# Designing a minibinder against a bacterial oxidoreductase C-terminal domain

The target is a bacterial oxidoreductase C-terminal domain-containing protein, and the sequence used here may be just one domain of it. The site consists of a strand with backbone groups available for pairing, the largely hydrophobic sheet face beside it, and the surrounding loops and short helix. The 79-residue starting binder pairs its first strand with that target strand and lays its second helix across the sheet.

Target sequence: MASRCPTALFPGSGQNQYDLRLQTIGLSSGYDQTVVRGEPNDRKFSVVYLRKGVVIAIDCVNAVKDYVEGRALVEARARIAADILADSRVTLKSMANS

Starting binder: ESPFVRALRRLKAAVRSDPESFLRALIAVRRAFAEEFPDGAELLGLLIRRDPDDPDGKLYITIRFEDEDGREVEVEVPQ

Structure prediction before any mutation:
């Protein structure tokens, strides 16, 4: 029996149905640098706020894994190189364990 | 209209614009929240949704934050 593709769930390519889920960690006051992880064009990314090299806050746009894993970095006031933070192939969990 | 509500309205307008404008609007919302609620409230997140049945595509904003007592509060932003 062939499964039916549920095309009714996506009526028309390019519909203006949009969902922004912002999840935030920490307080960004006093930041001096931001680092973007992921793809802003896809509305799936995180912004890491740094103050003098210390991770103080993270904004997660449709990025639940970064939200779950990033709290440890903020709580620890971790120092992570900006180029490592920017590499979304490196999980925030692995940065907290290093 | 408070600066935080204005920042939210600008984020809503920017949600479909170029990534740089969207990113700037996002950062501005964080800043405006901290200025409006200096007593330790923490923004936890927000949701912007479209009603798929609305031909005009009206956007709705819900905000979540943690008040100074540690309680999570959820509010829908008036249009």
């Amino acid at each position: 029996m062939a499964s039916r593709c549920p095309t009714a769930l996506f009526p028309g390519s390019g519909q203006n149905q949009y969902d922004l889920r912002l999840q935030t960690i920490g307080l960004s006051s006093g930041y001096d640098q931001t680092v973007v992880r992921g793809e802003p064009n896809d509305r799936k990314f995180s912004v890491v706020y740094l103050r003098k090299g210390v991770v103080i806050a993270i904004d997660c746009v449709n990025a639940v894994k970064d939200y779950v894993e990033g709290r440890a970095l903020v709580e620890a006031r971790a120092r992570i190189a900006a180029d490592i933070l920017a590499d979304s192939r490196v999980t925030l969990k692995s940065m907290a364990n290093s | 209209e408070s600066p935080f509500v204005r920042a939210l309205r600008r984020l809503k307008a920017a949600v479909r614009s170029d990534p740089e404008s969207f990113l700037r609007a996002l950062i501005a919302v964080r800043r405006a929240f901290a200025e409006e609620f200096p007593d330790g409230a923490e923004l936890l997140g927000l949701l912007i949704r479209r009603d798929p049945d609305d031909p005009d595509g009206k956007l709705y904003i819900t905000i979540r934050f943690e008040d100074e007592d540690g309680r999570e509060v959820e509010v829908e932003v008036p249009q």

All structures and effects on binding here are computed, so they are presumably sensible estimates, but none has been measured. Each candidate is made from the template, meaning the best design up to that point, and replacements always refer to the binder.

## 1. I48N

I48, in the binder's first strand, forms a backbone hydrogen bond with target L20 and also rests against it. The candidate is a poorer predicted binder and is set aside. N48 keeps both interactions, so the cost probably comes from putting a polar amide in hydrophobic surroundings.

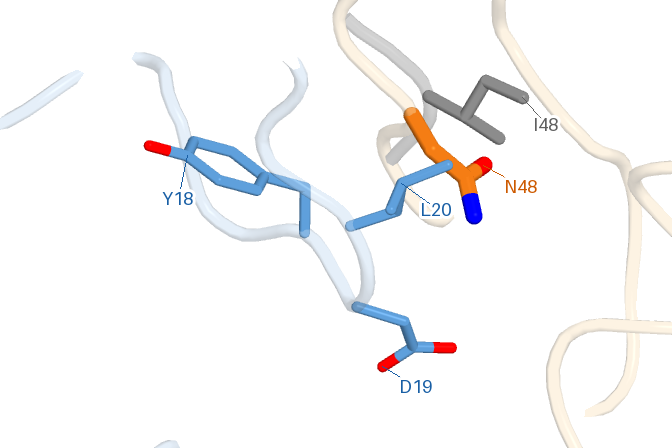
I48N beside target Y18, D19 and L20, with the old side chain in gray, the new one in orange and target residues in blue. Throughout, dashed lines are the polar contacts of just the one model drawn; only those that persist from model to model count as bonds in the text.

## 2. A14V/R16M/F22N

A14 and R16, in the first helix, only graze target R43, while F22 in the second helix lies among target L20, R43, F45 and V61. Together the replacements are predicted to weaken binding, and the template stays.

V14 has no stable contact, and M16 meets target D19 and hydrogen-bonds through its backbone to target R43. N22 loses most of the ring's contacts, and binder E42 loses its bond to target G26. Removing the aromatic ring is a likely cause, though it is not tested alone.

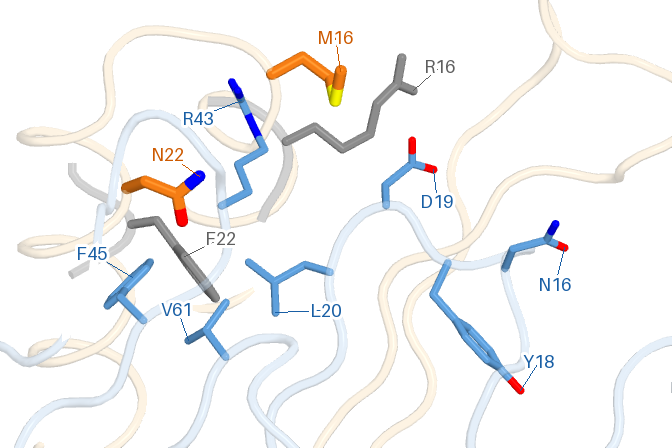
F22N and R16M near target D19, L20, R43, F45 and V61.

## 3. V15A/E42R

V15, in the first helix, touches target L20 and bonds through its backbone to target R43. E42, in the first strand, contacts target L27 and hydrogen-bonds to the backbone of target G26. This candidate is predicted to bind far better and becomes the template.

A15 keeps only the backbone bond, and R42 only the contact with target L27, so the contacts do not explain the gain. The charge reversal may matter, but the two effects cannot be separated.

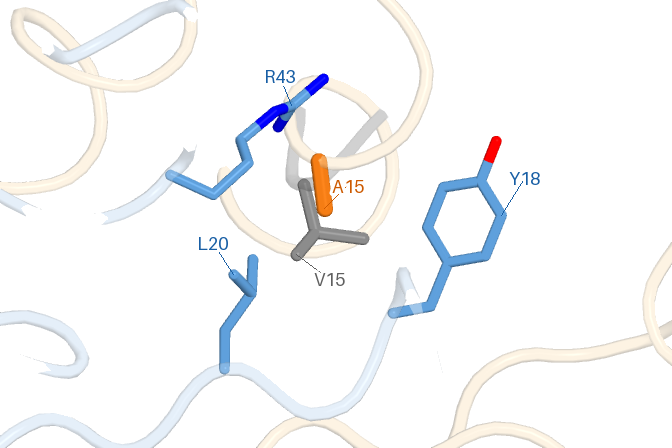
V15A with target Y18, L20 and R43.

## 4. R16F/A34K/I48V

In this template R16 has no lasting target contact, A34 in the second helix brushes target S29, and I48 pairs with and leans on target L20. The predicted effect is negative, so none of the replacements is kept.

F16 reaches target Y18 and L20, K34 stays peripheral, and V48 retains only the backbone bond. Binder F22 and R30 also gain contacts, so added contacts need not mean a better design. The shorter side chain at 48 may contribute, which would fit candidate 1.

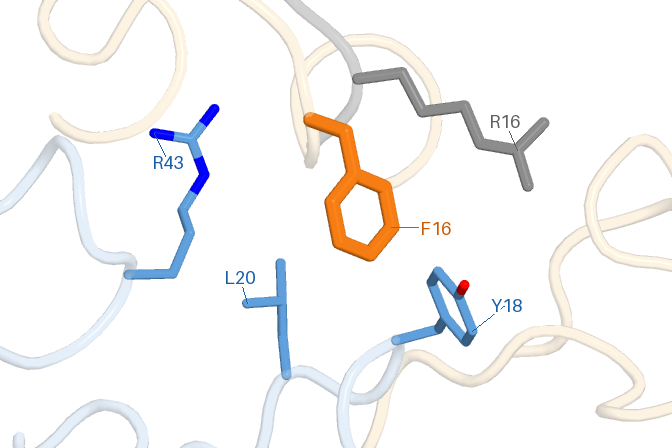
R16F with target Y18, L20 and R43.

## 5. L26I

L26 points from the second helix toward target L22. The replacement is predicted to strengthen binding and enters the template.

I26 still touches target L22 and adds target D59 and V61, while neighbouring binder I27 gains target V47. Leucine and isoleucine are equal in size, so the benefit probably comes from shape: branching nearer the backbone seems to fit this part of the sheet more closely.

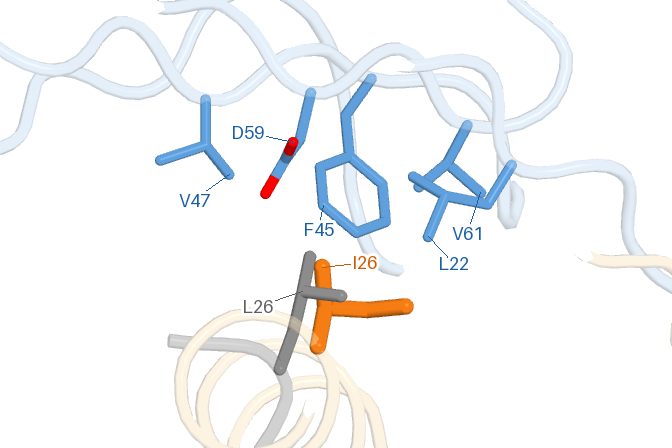
L26I among target L22, F45, V47, D59 and V61.

## 6. F22Q/G45L/P52V

F22 sits against target L20 and F45. G45, in the first strand, lightly touches target L22, Q23 and T24, and loop residue P52 skims target Q17. The result is a much poorer predicted binder, and it is dropped.

Q22 makes only faint contact with target L20 and R43, L45 gains little, and V52 has no stable partner. Binder L44 also loses a hydrogen bond to target T24. As in candidate 2, a polar residue at 22 may leave the hydrophobic patch poorly covered, although bulk at 45 could also disturb the strand.

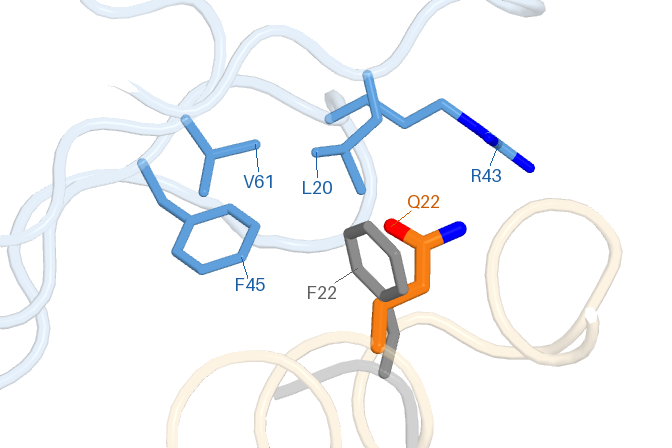
F22Q facing target L20, R43, F45 and V61.

## 7. A15Q/L46R

A15 bonds through its backbone to target R43. L46, in the first strand, both pairs with and nestles against target L22. These replacements are predicted to be very harmful, and the template stands.

Q15 keeps its bond, but R46 loses steady contact with the target. The binder shifts, and its L44 no longer bonds to target T24. A charge in a hydrophobic position plausibly disrupts the strand pairing, though a part for Q15 is not excluded.

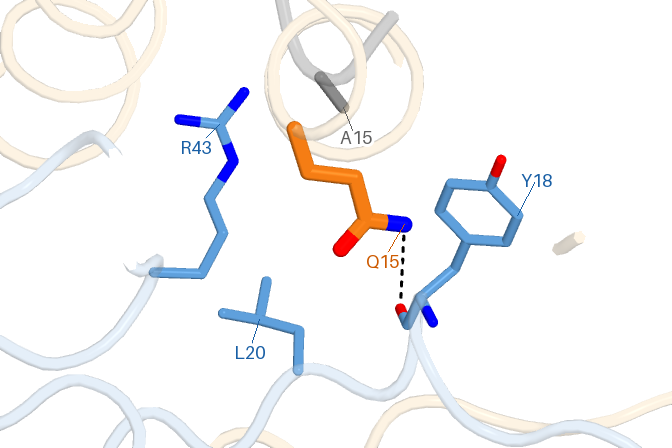
A15Q near target Y18, L20 and R43.

## 8. R30Y/R31P/L44K

R30, in the second helix, forms a salt bridge with target D59, touches target T24 and hydrogen-bonds to the backbone of target I25 and G26. R31 grazes target Y31, and first-strand L44 pairs with target T24. The candidate is predicted to bind far worse and is discarded.

Y30 touches only target L27, P31 brushes target S28, and K44 keeps the backbone pairing but loses the other bond to target T24. The binder moves, and its I26 and I27 lose sheet contacts. Tyrosine cannot reproduce the arginine's charged network, proline tends to break helices, and lysine puts a charge in place of a hydrophobic group. Any of these could contribute.

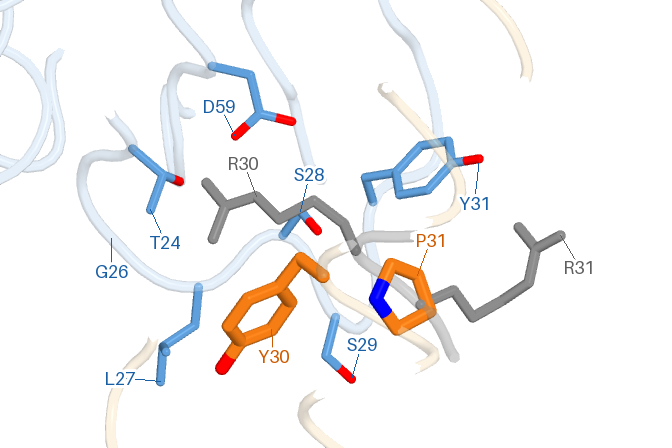
R30Y and R31P with target T24, G26, L27, S28, Y31 and D59.

## 9. A15V/L23V/R50P

A15 offers just its backbone bond to target R43. L23, in the second helix, contacts target V36 and F45, and R50 in the first strand is marginally in reach of target D19. The predicted effect is positive, and all three replacements pass into the template.

V15 regains target L20, V23 touches target P40 and F45, and P50 rests on target Y18, while binder I26 loses target L22. Added hydrophobic contact may explain the gain, but no replacement is isolated. With valine restored at 15, R42 is what remains of candidate 3.

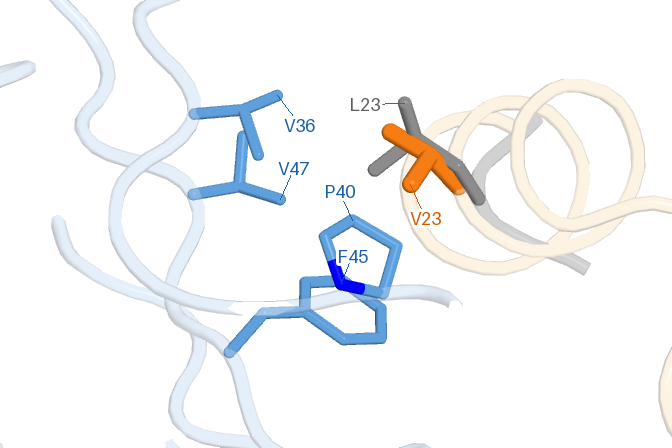
L23V beside target V36, P40, F45 and V47.

## 10. F22M/I27F

F22 covers target L20, R43, F45 and V61, and I27, further along the second helix, lies on target V47 and Y49. The pair is predicted to weaken binding greatly and is not kept.

M22 reaches only target L20 and R43. F27 keeps the same partners, but the binder shifts: its I26 leaves target D59, and its R30 loses the bonds to target I25 and G26. Methionine may underfill one spot while phenylalanine crowds the other.

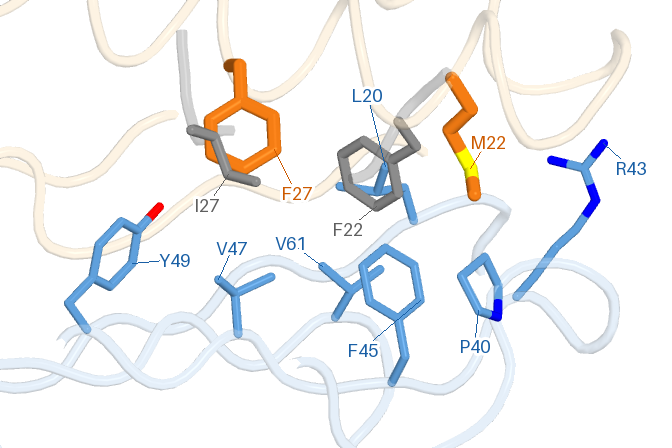
F22M and I27F with target L20, R43, F45, V47, Y49 and V61.

## 11. P19G

P19, early in the second helix, lies against target P40 and N41. The replacement is predicted to be harmless but no help, so proline stays. G19 makes a backbone hydrogen bond to target N41, and binder V23 picks up target V36, which may offset the loss of the ring's contacts.

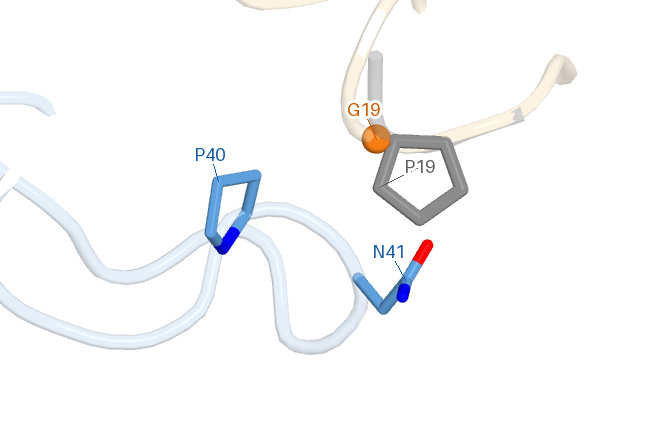
P19G next to target P40 and N41.

## 12. P19G/A41G/G45S

P19 touches target P40 and N41, loop residue A41 has no regular partner, and G45 skims target L22 and T24. Predicted binding is about the same, and the template is retained.

G19 again bonds to target N41, G41 just reaches target L27, and S45 contacts target Q23. These small changes seem to leave the main interface intact.

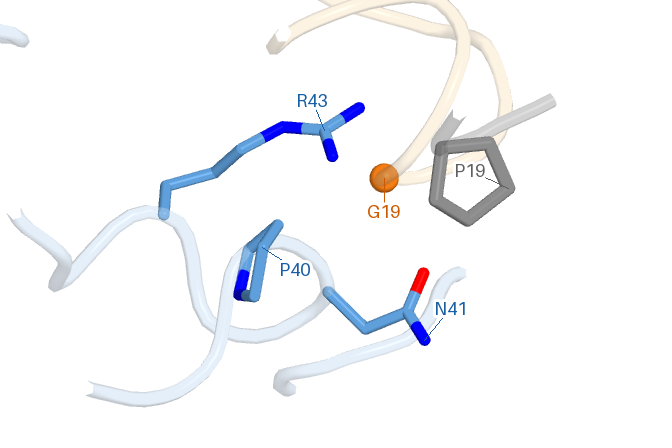
P19G with target P40, N41 and R43.

## 13. G45S/E72L

G45 has only slight contact with target L22 and T24, and E72 in the third strand has no stable contact. The predicted effect is neutral, and neither replacement is adopted. S45 meets target Q23, apparently to little benefit, and L72 remains outside the interface.

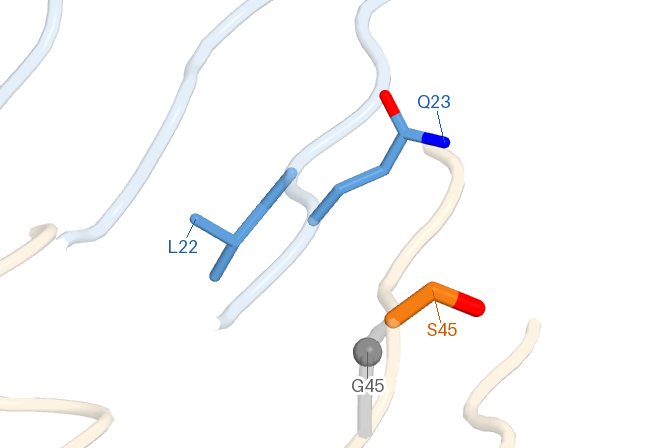
G45S beside target L22 and Q23.

## 14. P19G/L46I

P19 rests on target P40 and N41, while L46 engages target L22 through backbone and side chain. The candidate is predicted to bind about as well as the template, which stays.

G19 bonds to target N41, and I46 preserves both interactions with target L22. The contrast with arginine in candidate 7 suggests that position 46 needs hydrophobic character more than an exact shape.

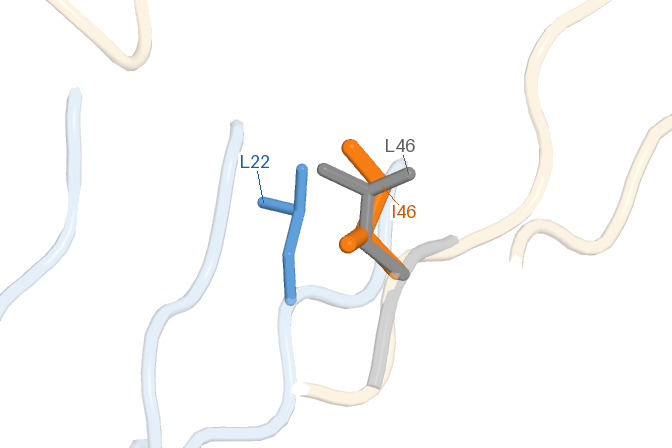
L46I against target L22.

## 15. E35R

E35, in the second helix, makes no persistent contact with the target. Reversing its charge leaves predicted binding essentially unchanged, and the template keeps glutamate. R35 finds no partner either, which probably explains the indifference.

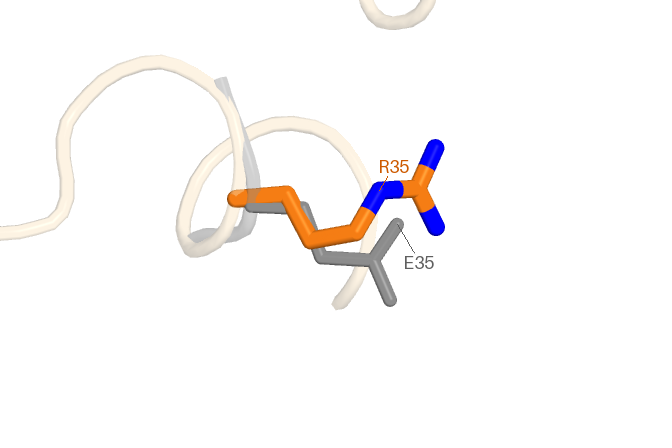
E35R, with no target residue close enough to be drawn.

## 16. I27F/R49S

I27 contacts target V47 and Y49, and first-strand R49 lies against target D19. The predicted effect is strongly negative, so the candidate is dropped.

F27 adds target T34, and S49 still touches target D19. However, binder I26 loses target D59 and V61, and binder R30 loses its bond to target I25. The resemblance to candidate 10 suggests that a large ring at 27 pries its helix neighbours away from the sheet. Removing a positive charge near target D19 could also play a part.

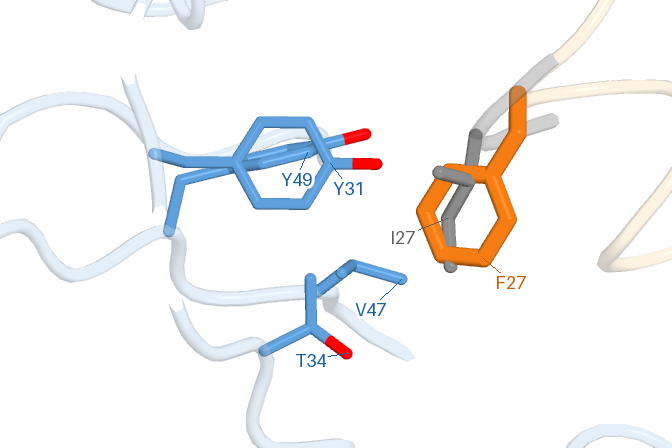
I27F among target Y31, T34, V47 and Y49.

## 17. G45S

G45 brushes target L22 and T24. On its own, this replacement is predicted to make little difference, and it is not carried forward. S45 touches target Q23 as in candidates 12 and 13, so a small side chain appears to fit here without adding much.

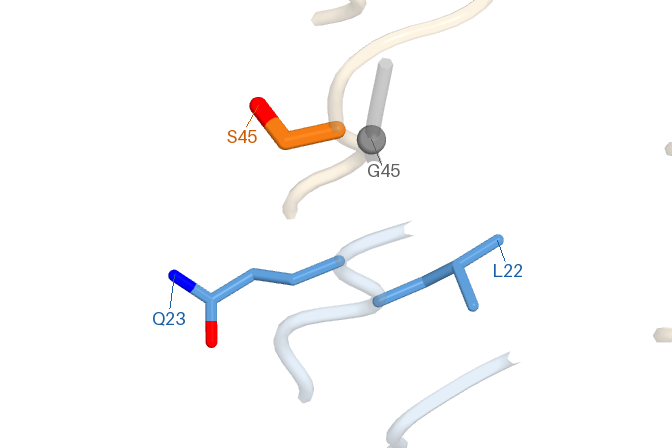
G45S with target L22 and Q23.

## The final design and what the target favors

The best design is candidate 9, which differs from the start by L23V/L26I/E42R/R50P. It is predicted to bind far better than the starting binder, and its interface is modelled with confidence.

Final binder: ESPFVRALRRLKAAVRSDPESFVRAIIAVRRAFAEEFPDGARLLGLLIRPDPDDPDGKLYITIRFEDEDGREVEVEVPQ

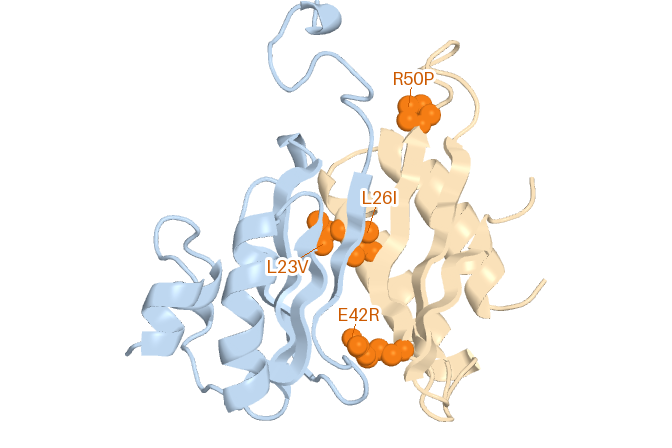
The whole final complex, with the target in pale blue, the binder in pale orange and side chains that differ from the start as orange spheres.

The predictions favor a binder strand whose positions 44, 46 and 48 pair with the backbone of target T24, L22 and L20. Hydrophobic side chains suit these positions: leucine at 44, leucine or isoleucine at 46, and isoleucine at 48. Around this strand, binder R42, P50 and V15 meet target L27, Y18 and L20, respectively, although their support comes only from combined replacements.

On the second helix, the predictions favor phenylalanine at 22 over target L20, F45 and V61, a modest aliphatic residue at 23, isoleucine at 26 against target D59 and V61, and isoleucine at 27 against target V47 and Y49. Arginine at 30 supplies the polar anchor to target D59 and the nearby backbone. Binder positions 19, 35, 41 and 72 tolerate the replacements tried, and 45 accepts serine.

The predictions disfavor asparagine at 48. Judging from combined replacements, they also argue against losing the ring at 22, placing a ring at 27, replacing the arginine at 30, inserting proline at 31, or putting a positive charge at 44 or 46.